Interviewer: The target is dihydrofolate reductase from the Patescibacteria group, with the sequence MLSFLKKFLPKKQSKIIIIAAIQNDRGIGYQDNLIHHIKKDMQHFVNQTTGHTVVMGRKNWETIPEKFRPFKNRQSIIITRNKNYTAAGALVTHSLEEAIIKASSEKIYIIGGGEIYKQVLAYADTLDLTIINANKPADTFFPEFENKFKVVQSSEEMYDEESHTSYIFTVWEKKK

The starting minibinder is EPKPSLFTLFILLLDWENYKPSDLEDIFASVDPDDIEFLENAIKGIKSMIKDSDNPKEKKQYELALKLAKKALEKAKQ

Predicted complex (target, then binder):
């Protein structure tokens, strides 16, 4: 009868947030690169993730030059199937559940890539999505989400002068 | 060693208070001489950051990054 004892223990509440920038077709990447580099979106990423745990796949981790791993002021956690993988500066985990347990912050930002987004979507509380009005070629996509999540915040439409591209910041919460 | 992504470069620049000039030098010193496209896109993005900045210390960091990126591009085209 251990279940009734759990009522009396403090319960740490984690908030699992997926952060991503997606274009109209949910495209996120092409030929192993991100499709879009919008300054205000990258600033949004810095603003949202600083001070919190970030969770990523091995491929994303490896795009950070070794001298600059991890991104400062964020706890970095890697999810990988490779049980022998090691990463100085990050915690290596083999499931989302393990990553949540080892996270040091209440907010846990899932930062990609595409395979990690697919694995995590069912467990996410919130989607922090930048919707980019663009239709560039893509071979990596954010998973289908609109059946499971509802938008609760939208910014005004903004315009990126460098890419000639409009975008909005949106927050989505899981439907009950 | 994997090459840095544009995303990584721009995140490092946007978080400039946490990085030293020598960190910027290290990034650009290690760029593959054949990766002209990366350097051209980096220069374009850094110029945009300089244009939008109204913080003198921030702008000075971005101007250093631009100088280093241009030097690396010049070397890459040799």
């Amino acid at each position: 009868m251990l279940s009734f004892l759990k009522k009396f223990l403090p319960k740490k509440q984690s908030k699992i947030i997926i952060i991503a920038a997606i274009q109209n077709d949910r495209g996120i990447g092409y030929q192993d690169n991100l499709i879009h580099h919008i300054k205000k979106d990258m600033q949004h990423f810095v603003n949202q993730t600083t001070g919190h745990t970030v969770v990523m796949g091995r491929k994303n981790w490896e795009t950070i030059p070794e001298k600059f791993r991890p991104f400062k002021n964020r706890q970095s956690i890697i999810i990988t199937r490779n049980k022998n993988y090691t990463a100085a500066g990050a915690l290596v985990t083999h499931s989302l559940e393990e990553a949540i347990i080892k996270a040091s912050s209440e907010k846990i930002y899932i930062i990609g890539g595409g395979e990690i987004y697919k694995q995590v979507l069912a467990y996410a509380d919130t989607l922090d999505l930048t919707i980019i009005n663009a239709n560039k070629p893509a071979d990596t996509f954010f998973p289908e989400f609109e059946n499971k999540f509802k938008v609760v915040q939208s910014s005004e439409e903004m315009y990126d002068e460098e890419s000639h591209t409009s975008y909005i910041f949106t927050v989505w919460e899981k439907k009950k | 060693e994997p090459k840095p992504s544009l995303f990584t470069l721009f995140i490092l620049l946007l978080d400039w208070e946490n990085y030293k000039p020598s960190d910027l030098e290290d990034i650009f010193a290690s760029v593959d001489p054949d990766d002209i496209e990366f350097l051209e896109n980096a220069i374009k993005g850094i110029k945009s950051m300089i244009k939008d900045s109204d913080n003198p210390k921030e702008k000075k960091q971005y101007e250093l990054a631009l100088k280093l990126a241009k030097k690396a591009l010049e070397k890459a085209k040799q």

Designer: All structures here are models, and the effects on binding are computed estimates that no experiment has checked.

Interviewer: What does I11→A do to the binder?

Designer: It is predicted to weaken binding greatly. I11, on the binder's first helix, rests against a hydrophobic patch formed by the target's M42, F45, V46 and F71. With alanine there is no reliable bound model, probably because a methyl group cannot fill that space.

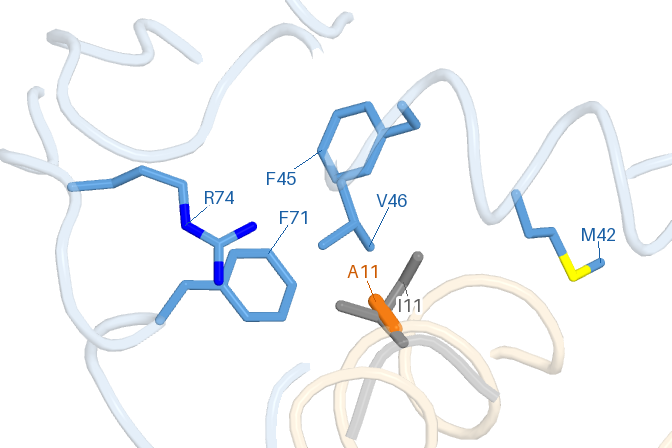
I11→A beside target M42, F45, V46, F71 and R74, with the old side chain gray, the new one orange and the target blue. Each close-up shows one of several predicted models, with close polar atoms joined by dashes; the text goes by what most predictions agree on, which may be fewer bonds.

Interviewer: And T8→V, F10→L and L14→S together?

Designer: Predicted affinity is lower. Valine cannot make T8's hydrogen bond to the target's T63 backbone, and it also loses target P65. L10 keeps the target's H37 and M42, while S14 gives up M42 and retains Q43. Thinner hydrophobic coverage may be responsible, but no mutation is isolated.

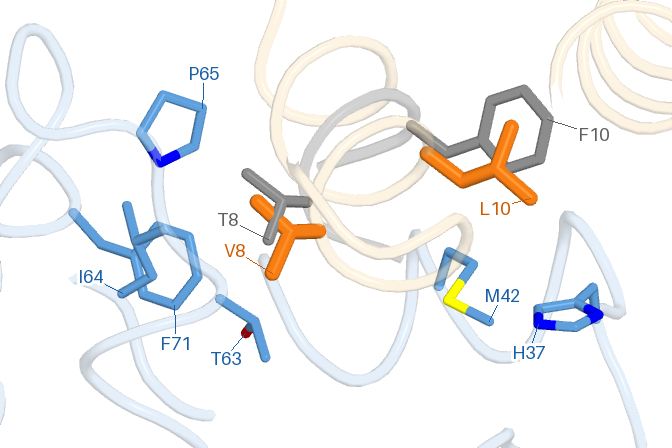
T8→V and F10→L with target H37, M42, T63, I64, P65 and F71.

Interviewer: How does L12→K fare?

Designer: It is computed to be highly unfavorable. The first helix's L12 lies against the target's F68, and the lysine variant has no dependable placement. A charged group likely suits that aromatic surface poorly.

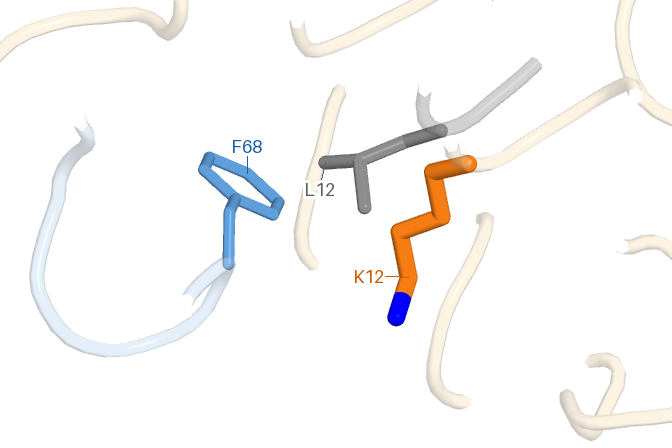
L12→K next to target F68.

Interviewer: What about P2→R, L6→F and Y19→V?

Designer: Predicted binding is much weaker. In the baseline, P2 only grazes the target, L6 meets target H37, and the loop residue Y19 lies against target F68 and K72. The variant's position is too uncertain to show which change matters.

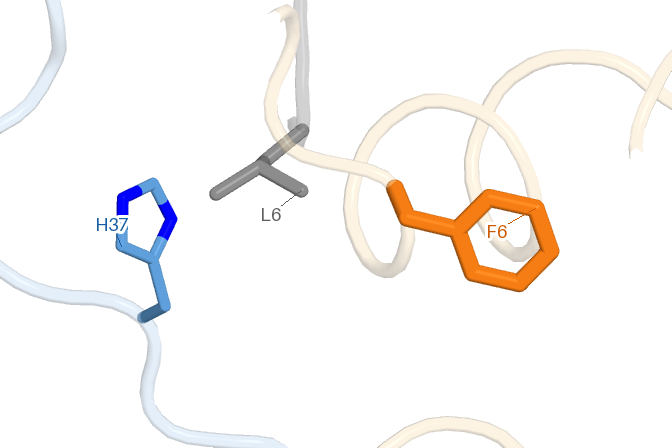
L6→F next to target H37.

Interviewer: Next comes F7→M with T8→A and F10→Q.

Designer: That is predicted to be strongly deleterious, and no trustworthy complex emerges. F7 normally contacts the target's L34, M42 and F45, and F10 its H37 and M42. Removing both rings may strip the first helix of hydrophobic surface, though T8's hydrogen bond goes too.

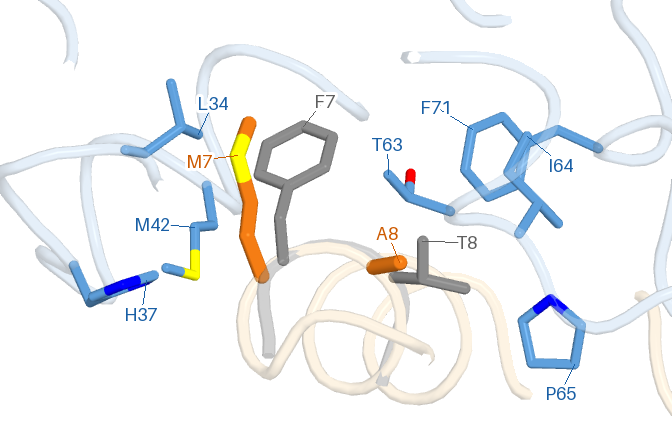
F7→M and T8→A with target L34, H37, M42, T63, I64, P65 and F71.

Interviewer: What happens with I11→K?

Designer: Predicted affinity is far lower, again without a reliable bound model. Lysine is long enough to reach the patch around target F45 and F71, but would bring a charge into it. Taken with alanine, this suggests the position needs both bulk and nonpolar character.

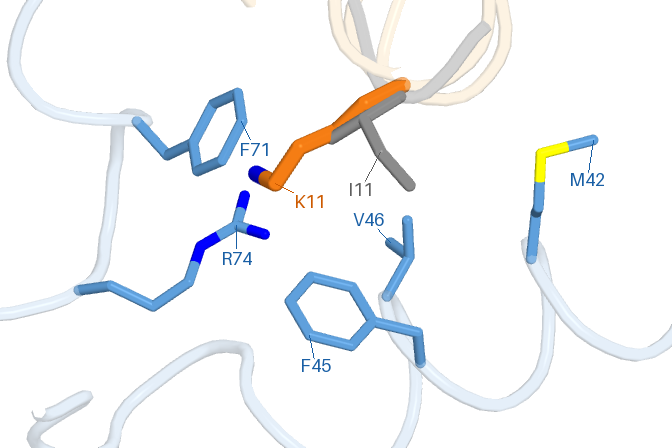
I11→K, laid onto the earlier design's pose, with target M42, F45, V46, F71 and R74.

Interviewer: And P2→Q, in the binder's opening loop?

Designer: It is predicted to be about neutral. Proline only brushes the target's E62 and R69, while glutamine settles against E62. This peripheral contact seems to add little, and the baseline stays.

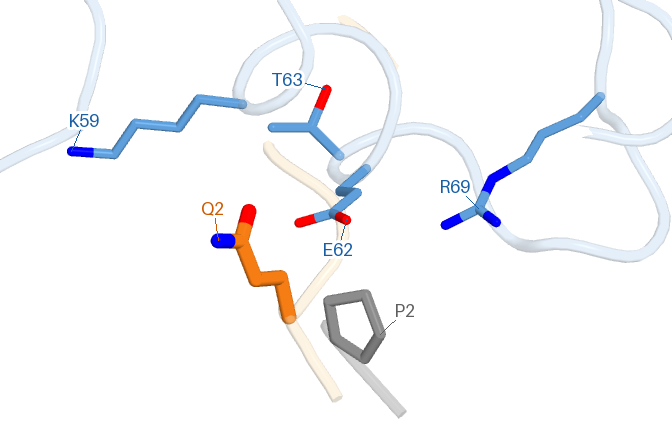
P2→Q near target K59, E62, T63 and R69.

Interviewer: What does F7→Y give?

Designer: Weaker predicted binding. Tyrosine keeps the target's L34 and M42 but loses F45. Its hydroxyl may fit poorly among these nonpolar side chains and displace the ring.

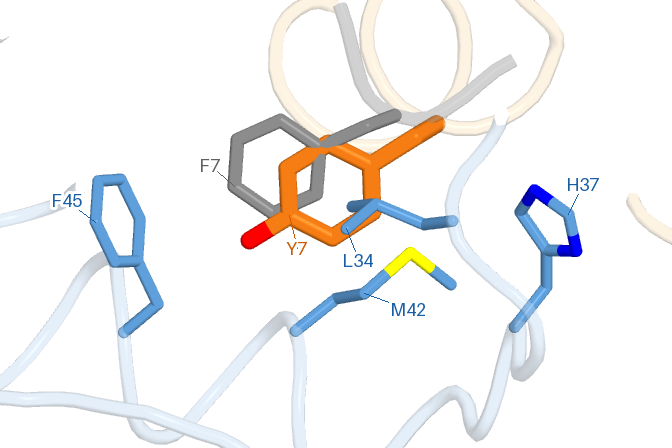
F7→Y among target L34, H37, M42 and F45.

Interviewer: How about S48→M, on the binder's third helix?

Designer: The mutation is computed to be unfavorable. Serine sits against the target's E162, whereas methionine only skims E161 and E162. An oily side chain presumably has little to offer this acidic stretch.

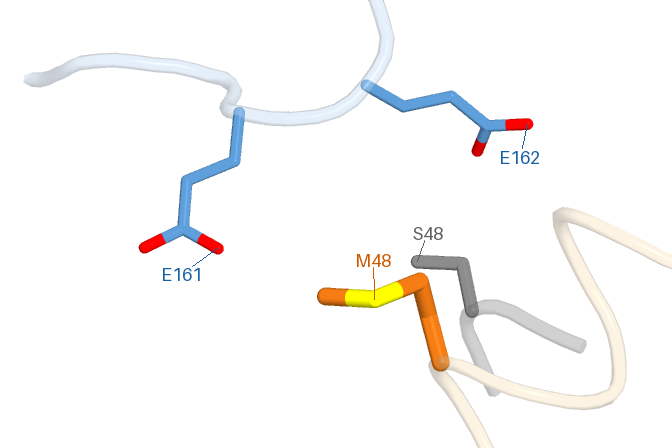
S48→M near target E161 and E162.

Interviewer: And its neighbor, M49→F?

Designer: It is predicted to strengthen binding, and becomes the baseline. Both side chains lie against the target's K39, so the contacts don't explain the gain. A rigid ring might support the lysine's hydrocarbon stem better.

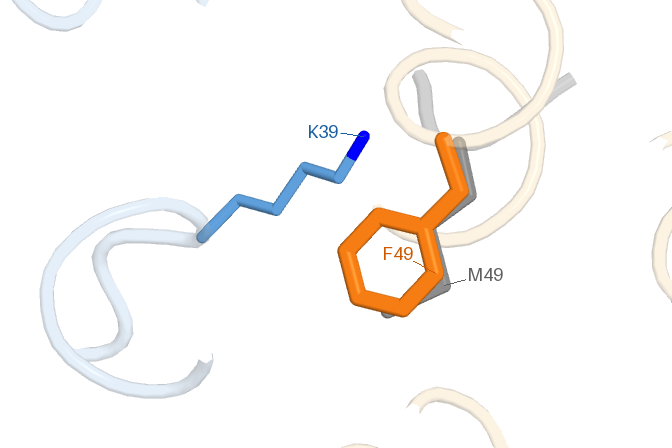
M49→F next to target K39.

Interviewer: What do T8→A, S48→Q and D52→E do on that background?

Designer: Predicted affinity is much higher, and all three carry forward. Residues 48 and 52 make only glancing contact in the M49→F baseline. Now Q48 reaches the target's K39 and E162 and hydrogen-bonds to its D160. E52 forms a salt bridge with K39, although it also approaches the like-charged D160.

A8 keeps target I64 but loses the hydrogen bond to T63, while the binder's S5 gains a backbone hydrogen bond there. Longer polar side chains and a closer-fitting first helix could both help, so the credit stays with the set. T8's hydrogen bond, at least, appears dispensable.

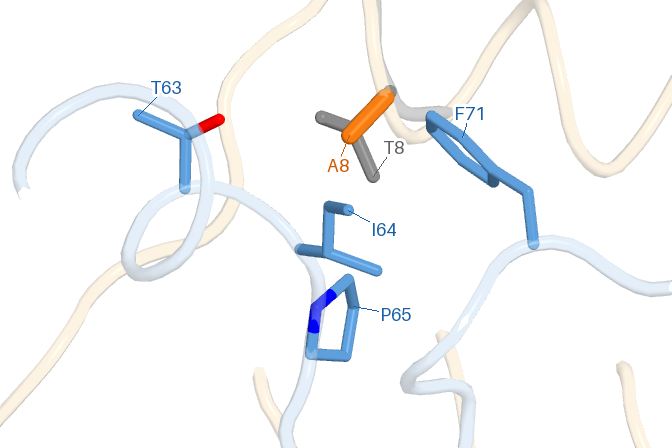
T8→A with target T63, I64, P65 and F71.

Interviewer: Next are K3→P, L14→M and D26→W.

Designer: Together they are predicted to weaken binding sharply. P3 makes no lasting contact where K3 made little, and M14 keeps leucine's partners, target K39 and M42. On the second helix, W26 adds target P65 but gives up the salt bridge to target K67, which the binder's D23 takes over. Binder F7 also loses M42, and E52 cedes its K39 bridge to binder E58. These shifts may outweigh the added bulk, but the cause is unresolved.

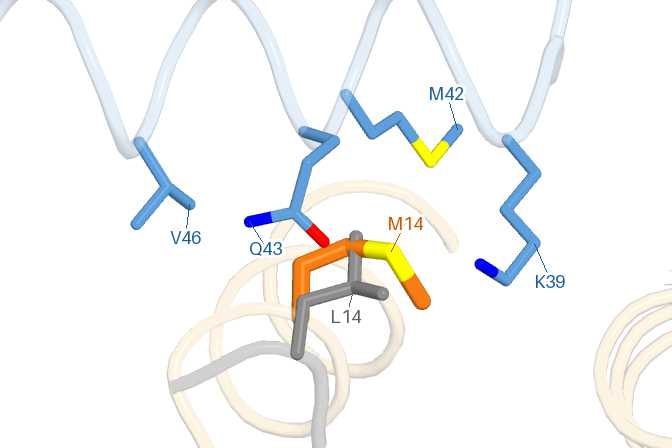
L14→M with target K39, M42, Q43 and V46.

Interviewer: What about L6→F alone?

Designer: It is computed to be very unfavorable. Phenylalanine still meets the target's H37, but the binder's F10 loses that histidine, and L14 picks up target Q43 and V46. The larger ring may crowd F10 and shift the helix. It could also have contributed to the earlier result with P2→R and Y19→V.

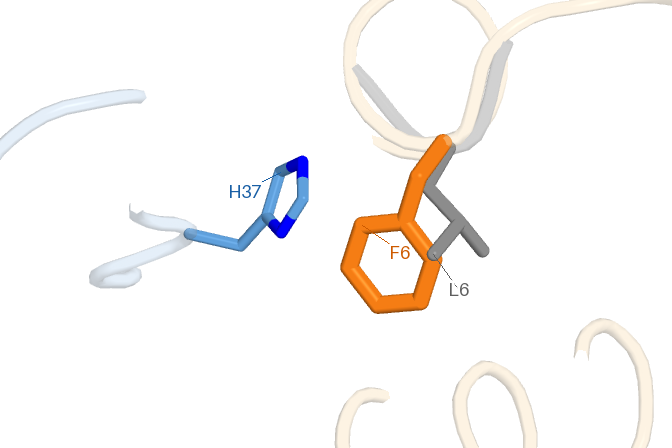
L6→F beside target H37.

Interviewer: And N18→T, at the end of the first helix?

Designer: Predicted binding is essentially unchanged, so the baseline keeps asparagine. Threonine retains contact with the target's K72 and the hydrogen bond to its N73. The backbone hydrogen bond to K72 disappears, but the binder's Y19 gains one to that residue's backbone, which may compensate.

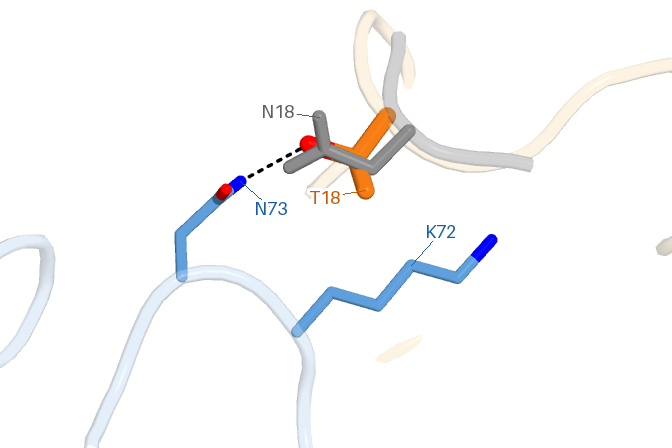
N18→T with target K72 and N73.

Interviewer: What comes of L6→I, L12→I and L14→I?

Designer: Much lower predicted affinity. I6 keeps the target's H37, but I12 holds only F68, where leucine also reaches P65 and F71. I14 keeps target M42 and trades K39 for Q43 and V46. Isoleucine branches closer to the backbone, so shape probably matters as well as hydrophobicity, though the three effects cannot be separated.

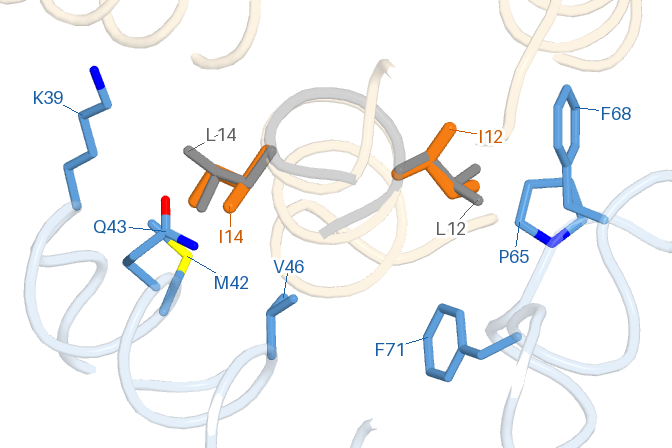
L14→I and L12→I with target K39, M42, Q43, V46, P65, F68 and F71.

Interviewer: And L14→I with D15→N and D23→L?

Designer: The combination is predicted to be severely deleterious, with no credible bound model. In the baseline, L14 contacts the target's K39 and M42, D15 forms a salt bridge with its R74, and D23 touches its F68. Neutral asparagine cannot keep that bridge, which is one plausible cause, but the other mutations may contribute.

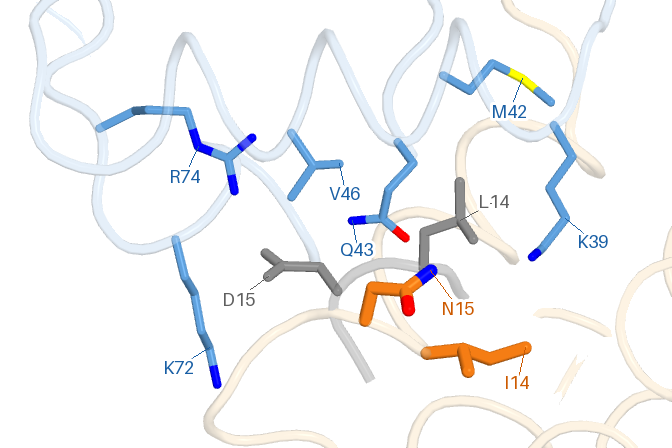
L14→I and D15→N, laid onto the earlier design's pose, with target K39, M42, Q43, V46, K72 and R74.

Interviewer: How do F7→Y, F10→L and Q48→K turn out?

Designer: Predicted binding is weaker. Y7 again loses the target's F45, this time picking up H37, while L10 keeps H37 and M42. K48 forms a salt bridge with target D160 and a hydrogen bond to the H37 backbone, but leaves K39, whose salt bridge passes from binder E52 to E58. The earlier F7→Y result makes tyrosine a suspect, and the new bridge does not rescue the set.

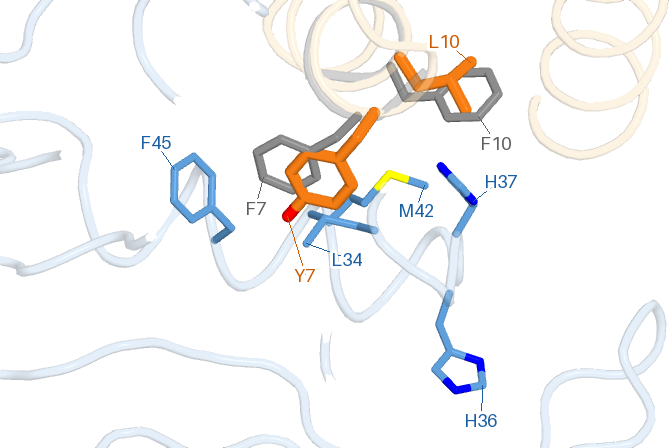
F7→Y and F10→L with target L34, H36, H37, M42 and F45.

Interviewer: Which design comes out best overall?

Designer: The one carrying T8→A, S48→Q, M49→F and D52→E. Its predicted binding is much stronger than the starting design's, and its interface is modeled with confidence. Its sequence is EPKPSLFALFILLLDWENYKPSDLEDIFASVDPDDIEFLENAIKGIKQFIKESDNPKEKKQYELALKLAKKALEKAKQ

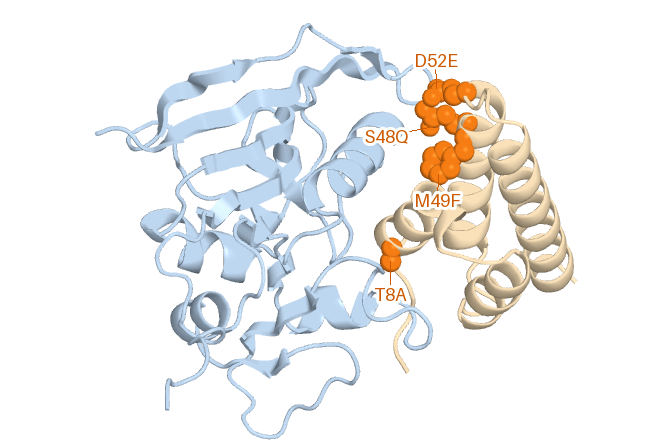
The final complex, with the target pale blue, the binder pale orange and the side chains that differ from the start as orange spheres.

Interviewer: What does this target want from a binder?

Designer: The predictions favor a closely fitted hydrophobic first helix. That means phenylalanine at 7 against the target's L34, M42 and F45, isoleucine at 11 in the patch extending to V46 and F71, and leucine at 12 against F68. Leucine at 6 and F10 cover target H37. The best design also has a small residue at 8 and keeps L14, D15 opposite target R74 and D26 opposite target K67, although these and F10 are only changed in combinations.

On the third helix, the predictions favor phenylalanine at 49 against target K39 and, as part of a set, glutamine at 48 and glutamate at 52 around target K39, D160 and E162. Positions 2 and 18 each tolerate the polar replacement tried. The models argue against lysine at 11 or 12, alanine at 11, a hydroxyl on the ring at 7, phenylalanine at 6 and methionine at 48.